Design review of a minibinder against CsoR

The target was CsoR, a bacterial copper-sensing transcriptional repressor. The site lay toward its C-terminus, on helices that mix hydrophobic and charged side chains, along with the loop between them and the tail of the chain.

Target sequence: MGDEINENCSTCETETSGTRTAHHDEKIIKELINRLNRIEGQVRGVKGMIERHVYCDDVLNQITSAQSALDGVSKLLLEKHFKSCVKDRLSQGDDEVIDELLKTIFRMKR

Starting minibinder, 78 residues: SLAEILGGEGNYSEFWVEVAIEPTRMAIDHLSEEIAKLRAMPGSPDVRELLRKQIRIRRKVRRIHREAKEMLREIRAQ

Predicted starting complex, target first:
Amino acid sequence: MGDEINENCSTCETETSGTRTAHHDEKIIKELINRLNRIEGQVRGVKGMIERHVYCDDVLNQITSAQSALDGVSKLLLEKHFKSCVKDRLSQGDDEVIDELLKTIFRMKR
Amino acid sequence: SLAEILGGEGNYSEFWVEVAIEPTRMAIDHLSEEIAKLRAMPGSPDVRELLRKQIRIRRKVRRIHREAKEMLREIRAQ
Repeated sequence: MGDEINENCSTCETETSGTRTAHHDEKIIKELINRLNRIEGQVRGVKGMIERHVYCDDVLNQITSAQSALDGVSKLLLEKHFKSCVKDRLSQGDDEVIDELLKTIFRMKR
Repeated sequence: SLAEILGGEGNYSEFWVEVAIEPTRMAIDHLSEEIAKLRAMPGSPDVRELLRKQIRIRRKVRRIHREAKEMLREIRAQ
């Protein structure tokens, strides 16, 4: 079995980062997957509502619900990202990681 | 300078401003632990340099944290 697996985060890459935290929080990963499974159902539900010509307001409300659920997934991923990658880079004296994290957070603004 | 990072716009989502608060608090706590450890070590040029850097970073993050909390308070007052 190859060791090409980056178990923590491929989005944590920097040119200076050779470190990957081996902290596998199986509970958080399972929670993320469970939330995504529910969101998948929500999107499938929206498709069905459109196929049945459900009122636009009701369809839009369901879309908003799915968007909010995705925001929750993003928040949980960011918390995991901080505990694994961001904390390590801070210990190395890298102050740019906070700027990068905040830019990522606020890129998601609505 | 949170404003510099965000590009100076005023209408940020309450949700995403709130999301920024906990990571900056965690960073402050983590840096404070590292600073305490460095202060307990025998002084060497390397230790003093890293200590100075960590204090500087914590000051930056504290400023950002404070600005985010003020921004959230302003959003909620609307």

At the start, the binder's first helix laid I5 against target D99, L102 and K103, while binder L6, Y12, V17 and A20 gathered around target F106. The second helix ran from target D71 past F82 to S91, and the third met the target between L90 and L102. All structures and changes in binding described here were computed, and none was measured. Each trial mutated the running best, initially the starting binder.

The first trial assessed P23F, and the binder was predicted to outperform the starting design by a wide margin. Proline in the second helix had only grazed target F82 and L101, whereas phenylalanine packed against them and against L78 and E79. Binder E22 also gained a salt bridge to target K75. The ring probably filled an underused hydrophobic patch, and removing proline may have helped the helix. P23F was carried forward.

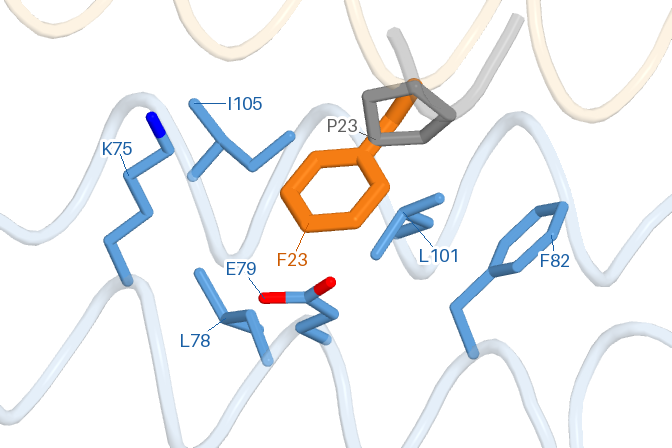
P23F, with the old side chain in gray, the new one in orange, and target residues including L78, E79, F82 and L101 in blue. Here and below, any dashes link polar atoms that lie close in one sampled model; the description keeps to bonds found in a majority of the models.

Binding was next examined for H30Y, and the prediction was parity with the running best. Histidine, further along the second helix, had hydrogen-bonded to target S91 and the backbone of K87. Tyrosine gave up those bonds but rested against K87, L90 and S91, so packing may have compensated. The mutation was not kept.

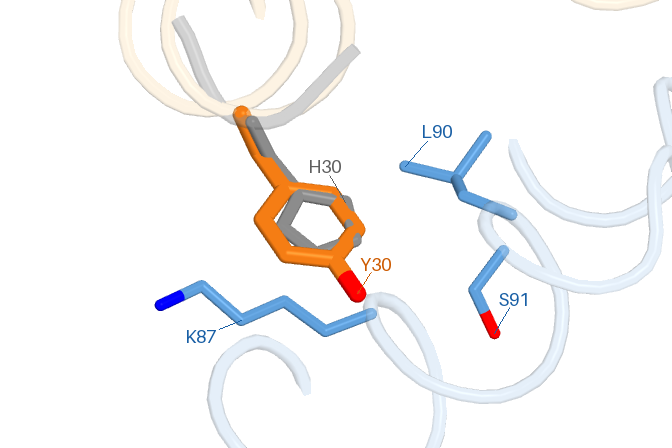
H30Y beside target K87, L90 and S91.

For N11E with H30Q, modelled binding held steady. Glutamine reproduced the histidine's hydrogen bonds to target K87 and S91, while binder loop position 11 stayed at the fringe of the target's tail. Neither mutation was kept.

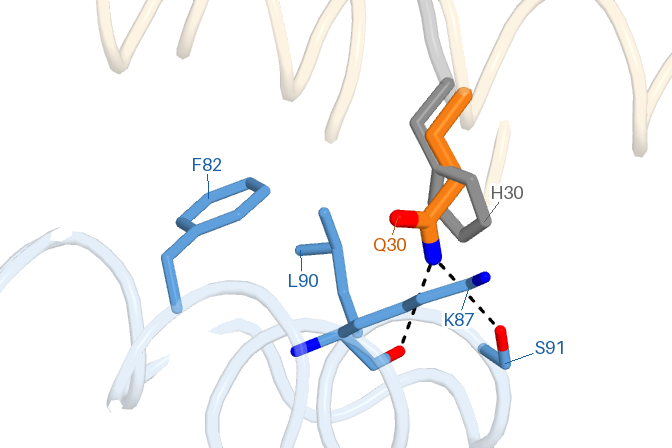
H30Q with target F82, K87, L90 and S91.

With W16Q introduced, predicted affinity rose. Tryptophan, early in the second helix, had lain against target D71, S74, L78, I105, M108 and K109. Glutamine instead touched target F106 and hydrogen-bonded to the backbone of I105 and F106, and binder K60 gained a salt bridge to target D95. Despite its broad contact, the bulky ring may have fitted poorly beside the target's tail. W16Q joined the running best.

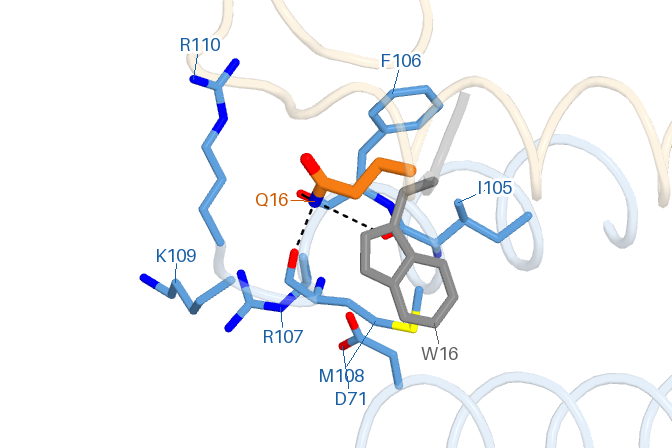
W16Q with target D71 and the stretch from I105 to R110.

When F15Y and Q54E were assessed together, the binder was predicted to perform like the running best. In the second helix, tyrosine exchanged packing against target D71 and M108 for a hydrogen bond to the D71 backbone. In the third, glutamate lost the glutamine's bond to the backbone of target L90. The effects may have been small or may have cancelled, and the pair was set aside.

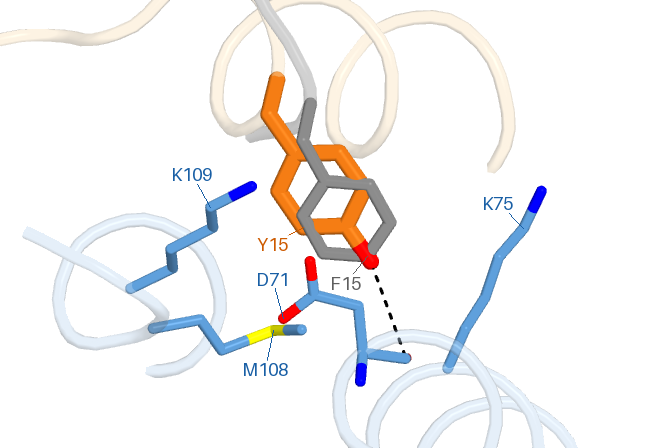
F15Y near target D71, K75, M108 and K109.

Examination of E34L gave computed binding on a par with the running best. Leucine in the second helix settled against target S91, which glutamate had only brushed. A small polar residue probably offered it little hydrophobic surface, and E34 was retained.

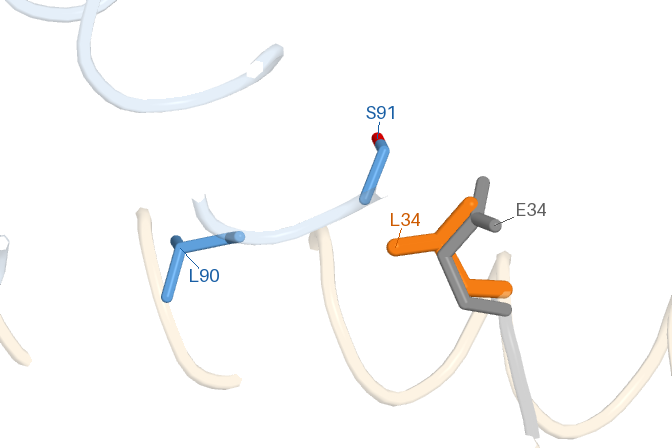
E34L beside target L90 and S91.

For S13E, predicted binding stayed level. The loop serine had no lasting contact with the target, while glutamate lay against target R110 and hydrogen-bonded to its backbone. A bond to a presumably mobile chain end may be worth little. The mutation was not adopted.

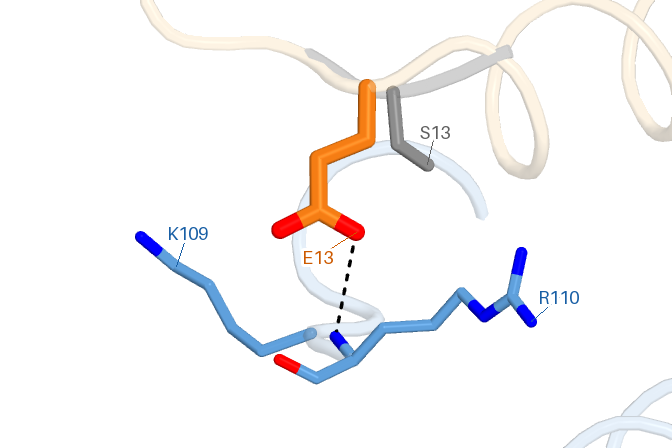
S13E with target K109 and R110.

With V17T in the second helix, expected affinity held steady. Threonine, similar in shape but more polar, lost most of the valine's contact with target F106. The other binder residues around that ring may have been sufficient. V17 stayed.

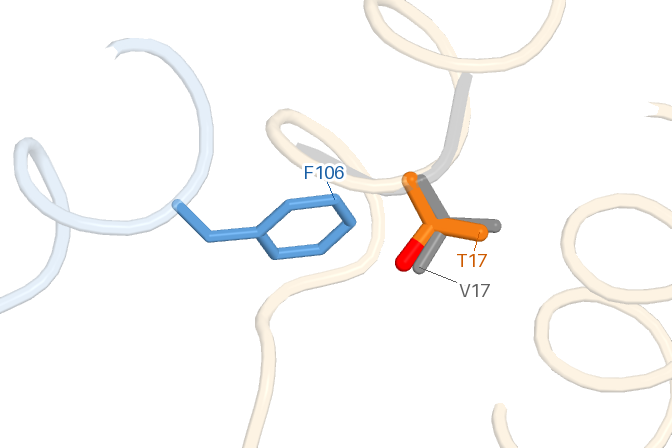
V17T next to target F106.

N11E was then assessed alone, and the binder was predicted to match the running best. Asparagine had only skimmed target R110, and glutamate formed no persistent contact despite its complementary charge. It was not carried forward.

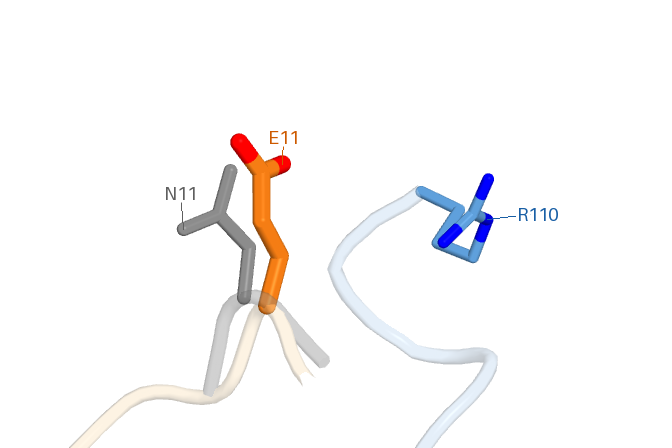
N11E and target R110.

Binding of the L50S variant was examined, and the computed result was parity. Leucine in the third helix had sat loosely beside target S91, Q92 and G93, and serine lost even that contact, suggesting that it had contributed little. L50 was retained.

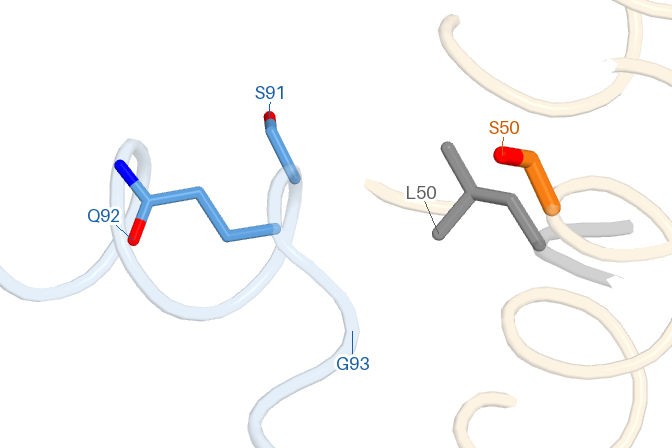
L50S with target S91, Q92 and G93.

For Q16D, modelled binding was about the same as for the running best. Aspartate still leaned on target F106 but lacked the hydrogen bonds to the I105 and F106 backbone. The earlier gain at this position therefore probably owed more to removing tryptophan than to forming those bonds. Q16 stayed.

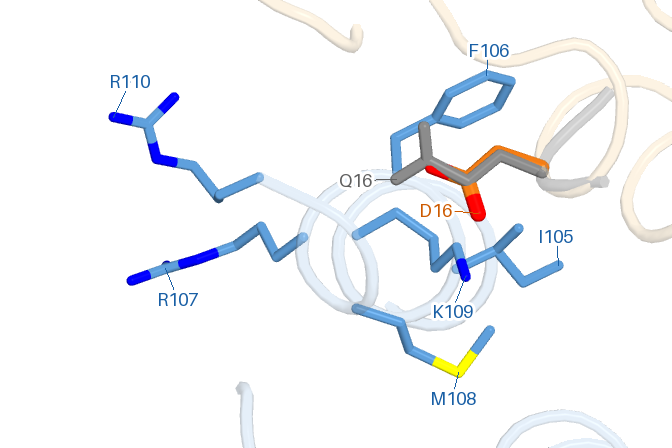
Q16D alongside target residues I105 through R110.

With N11D introduced, predicted affinity was essentially unchanged. Like glutamate, the shorter aspartate lost the faint contact with target R110 and found no regular partner. It too was left out.

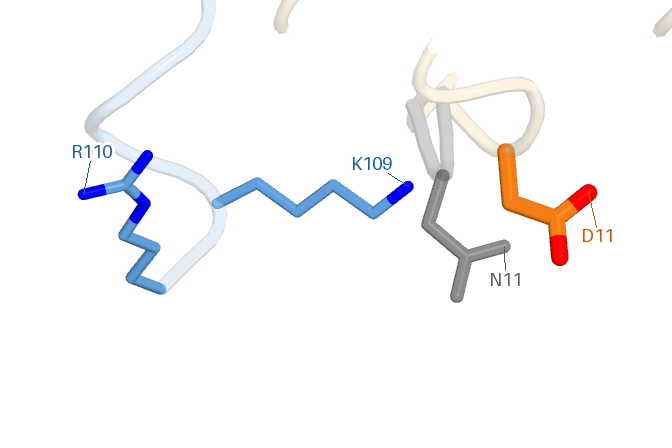
N11D with target K109 and R110.

F15I and K53Q were assessed as a pair, and the binder was predicted to underperform the running best. Isoleucine lost the phenylalanine's packing against target D71 and M108 and only just reached K109. Position 53, in the third helix, had marginal contact with target G93 before and after. The contacts pointed to the missing ring as the likelier cause, although neither mutation was tested alone. Both were dropped.

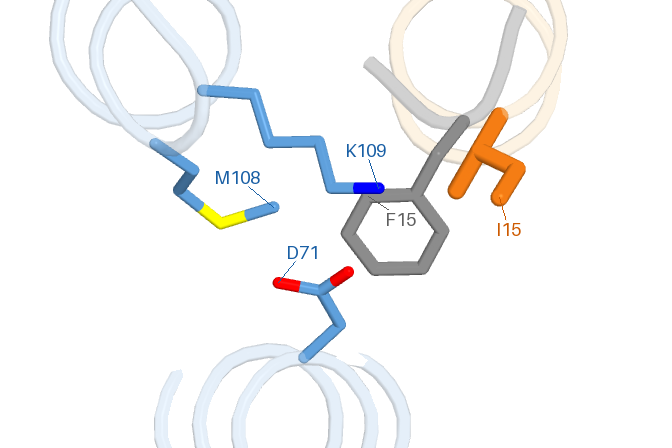
F15I near target D71, M108 and K109.

Binding was examined for F15I with F23V, and the prediction was a large loss. This time isoleucine lay against target D71 and K75. Valine touched target L101 and I105 but gave up the ring's contacts with L78, E79 and F82, and the salt bridge from binder E22 to target K75 disappeared. Since the other F15I variant had fared less badly, the smaller side chain at 23 probably explained the extra loss. Neither mutation was kept.

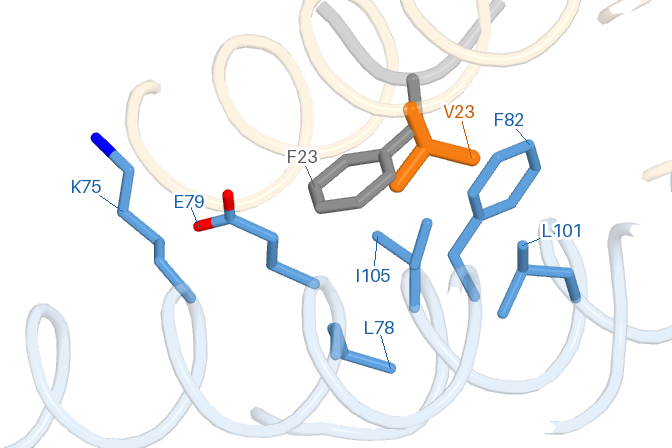
F23V with target L78, E79, F82, L101 and I105.

For V19L with E22F, both in the second helix, predicted binding improved over the running best. Leucine kept the valine's contact with target I105 and extended to K75 and M108. Phenylalanine replaced the salt bridge to target K75 with packing against K75 and E79, plausibly along their aliphatic stems, and removed a negative charge near E79. Either mutation or both could have produced the gain, and they were carried forward together.

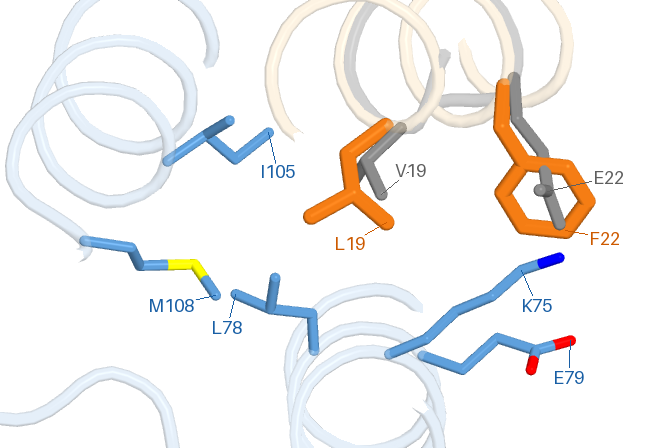
V19L and E22F with target K75, L78, E79, I105 and M108.

With L19P introduced, computed affinity fell. Proline retained contact only with target I105, and binder F22 came away from target K75. Shorter reach and proline's tendency to disturb a helix were both plausible causes. L19 was retained.

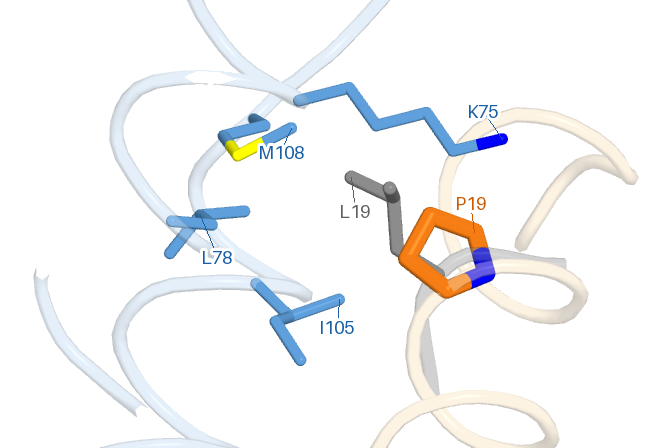
L19P near target K75, L78, I105 and M108.

The best design overall carried W16Q, V19L, E22F and P23F. It was predicted to bind far better than the start, and its interface was modelled with confidence.

Final sequence: SLAEILGGEGNYSEFQVELAIFFTRMAIDHLSEEIAKLRAMPGSPDVRELLRKQIRIRRKVRRIHREAKEMLREIRAQ

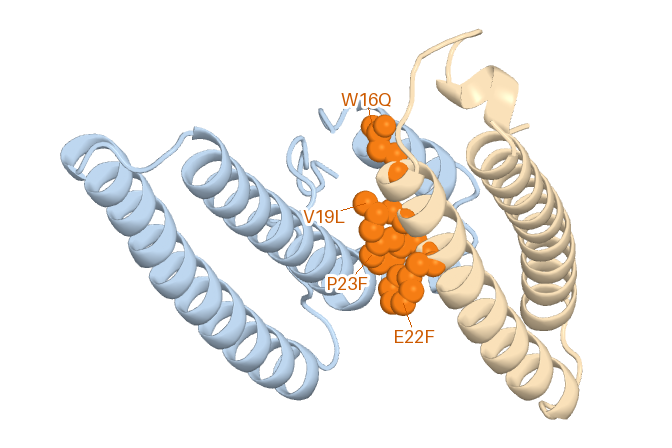
The final complex, with the target in pale blue, the binder in pale orange and the side chains that differ from the start as orange spheres.

The predictions favored a binder whose second helix carried the interface with large hydrophobic side chains. The clearest preference was phenylalanine at 23, against target L78, E79, F82 and L101, supported by leucine at 19 together with phenylalanine at 22 around target K75. An aromatic residue appeared preferable at 15, and the smaller, polar glutamine or aspartate at 16. Position 30 accepted histidine, glutamine or tyrosine beside target K87 and S91. Binder L6, Y12 and A20 on target F106, I5 and I64 on target L102, and K60 paired with target D99 were present in the starting and final models but were never varied.

The predictions argued against proline at 19 or 23, tryptophan at 16 and, on the evidence of paired mutations, smaller branched residues in place of the rings at 15 and 23. They showed no benefit from acidic residues in the loop near the target's tail, or from the peripheral changes at 34 and 50. They favored an unbroken second helix that covered the patch around target L78 and F82 without crowding the tail.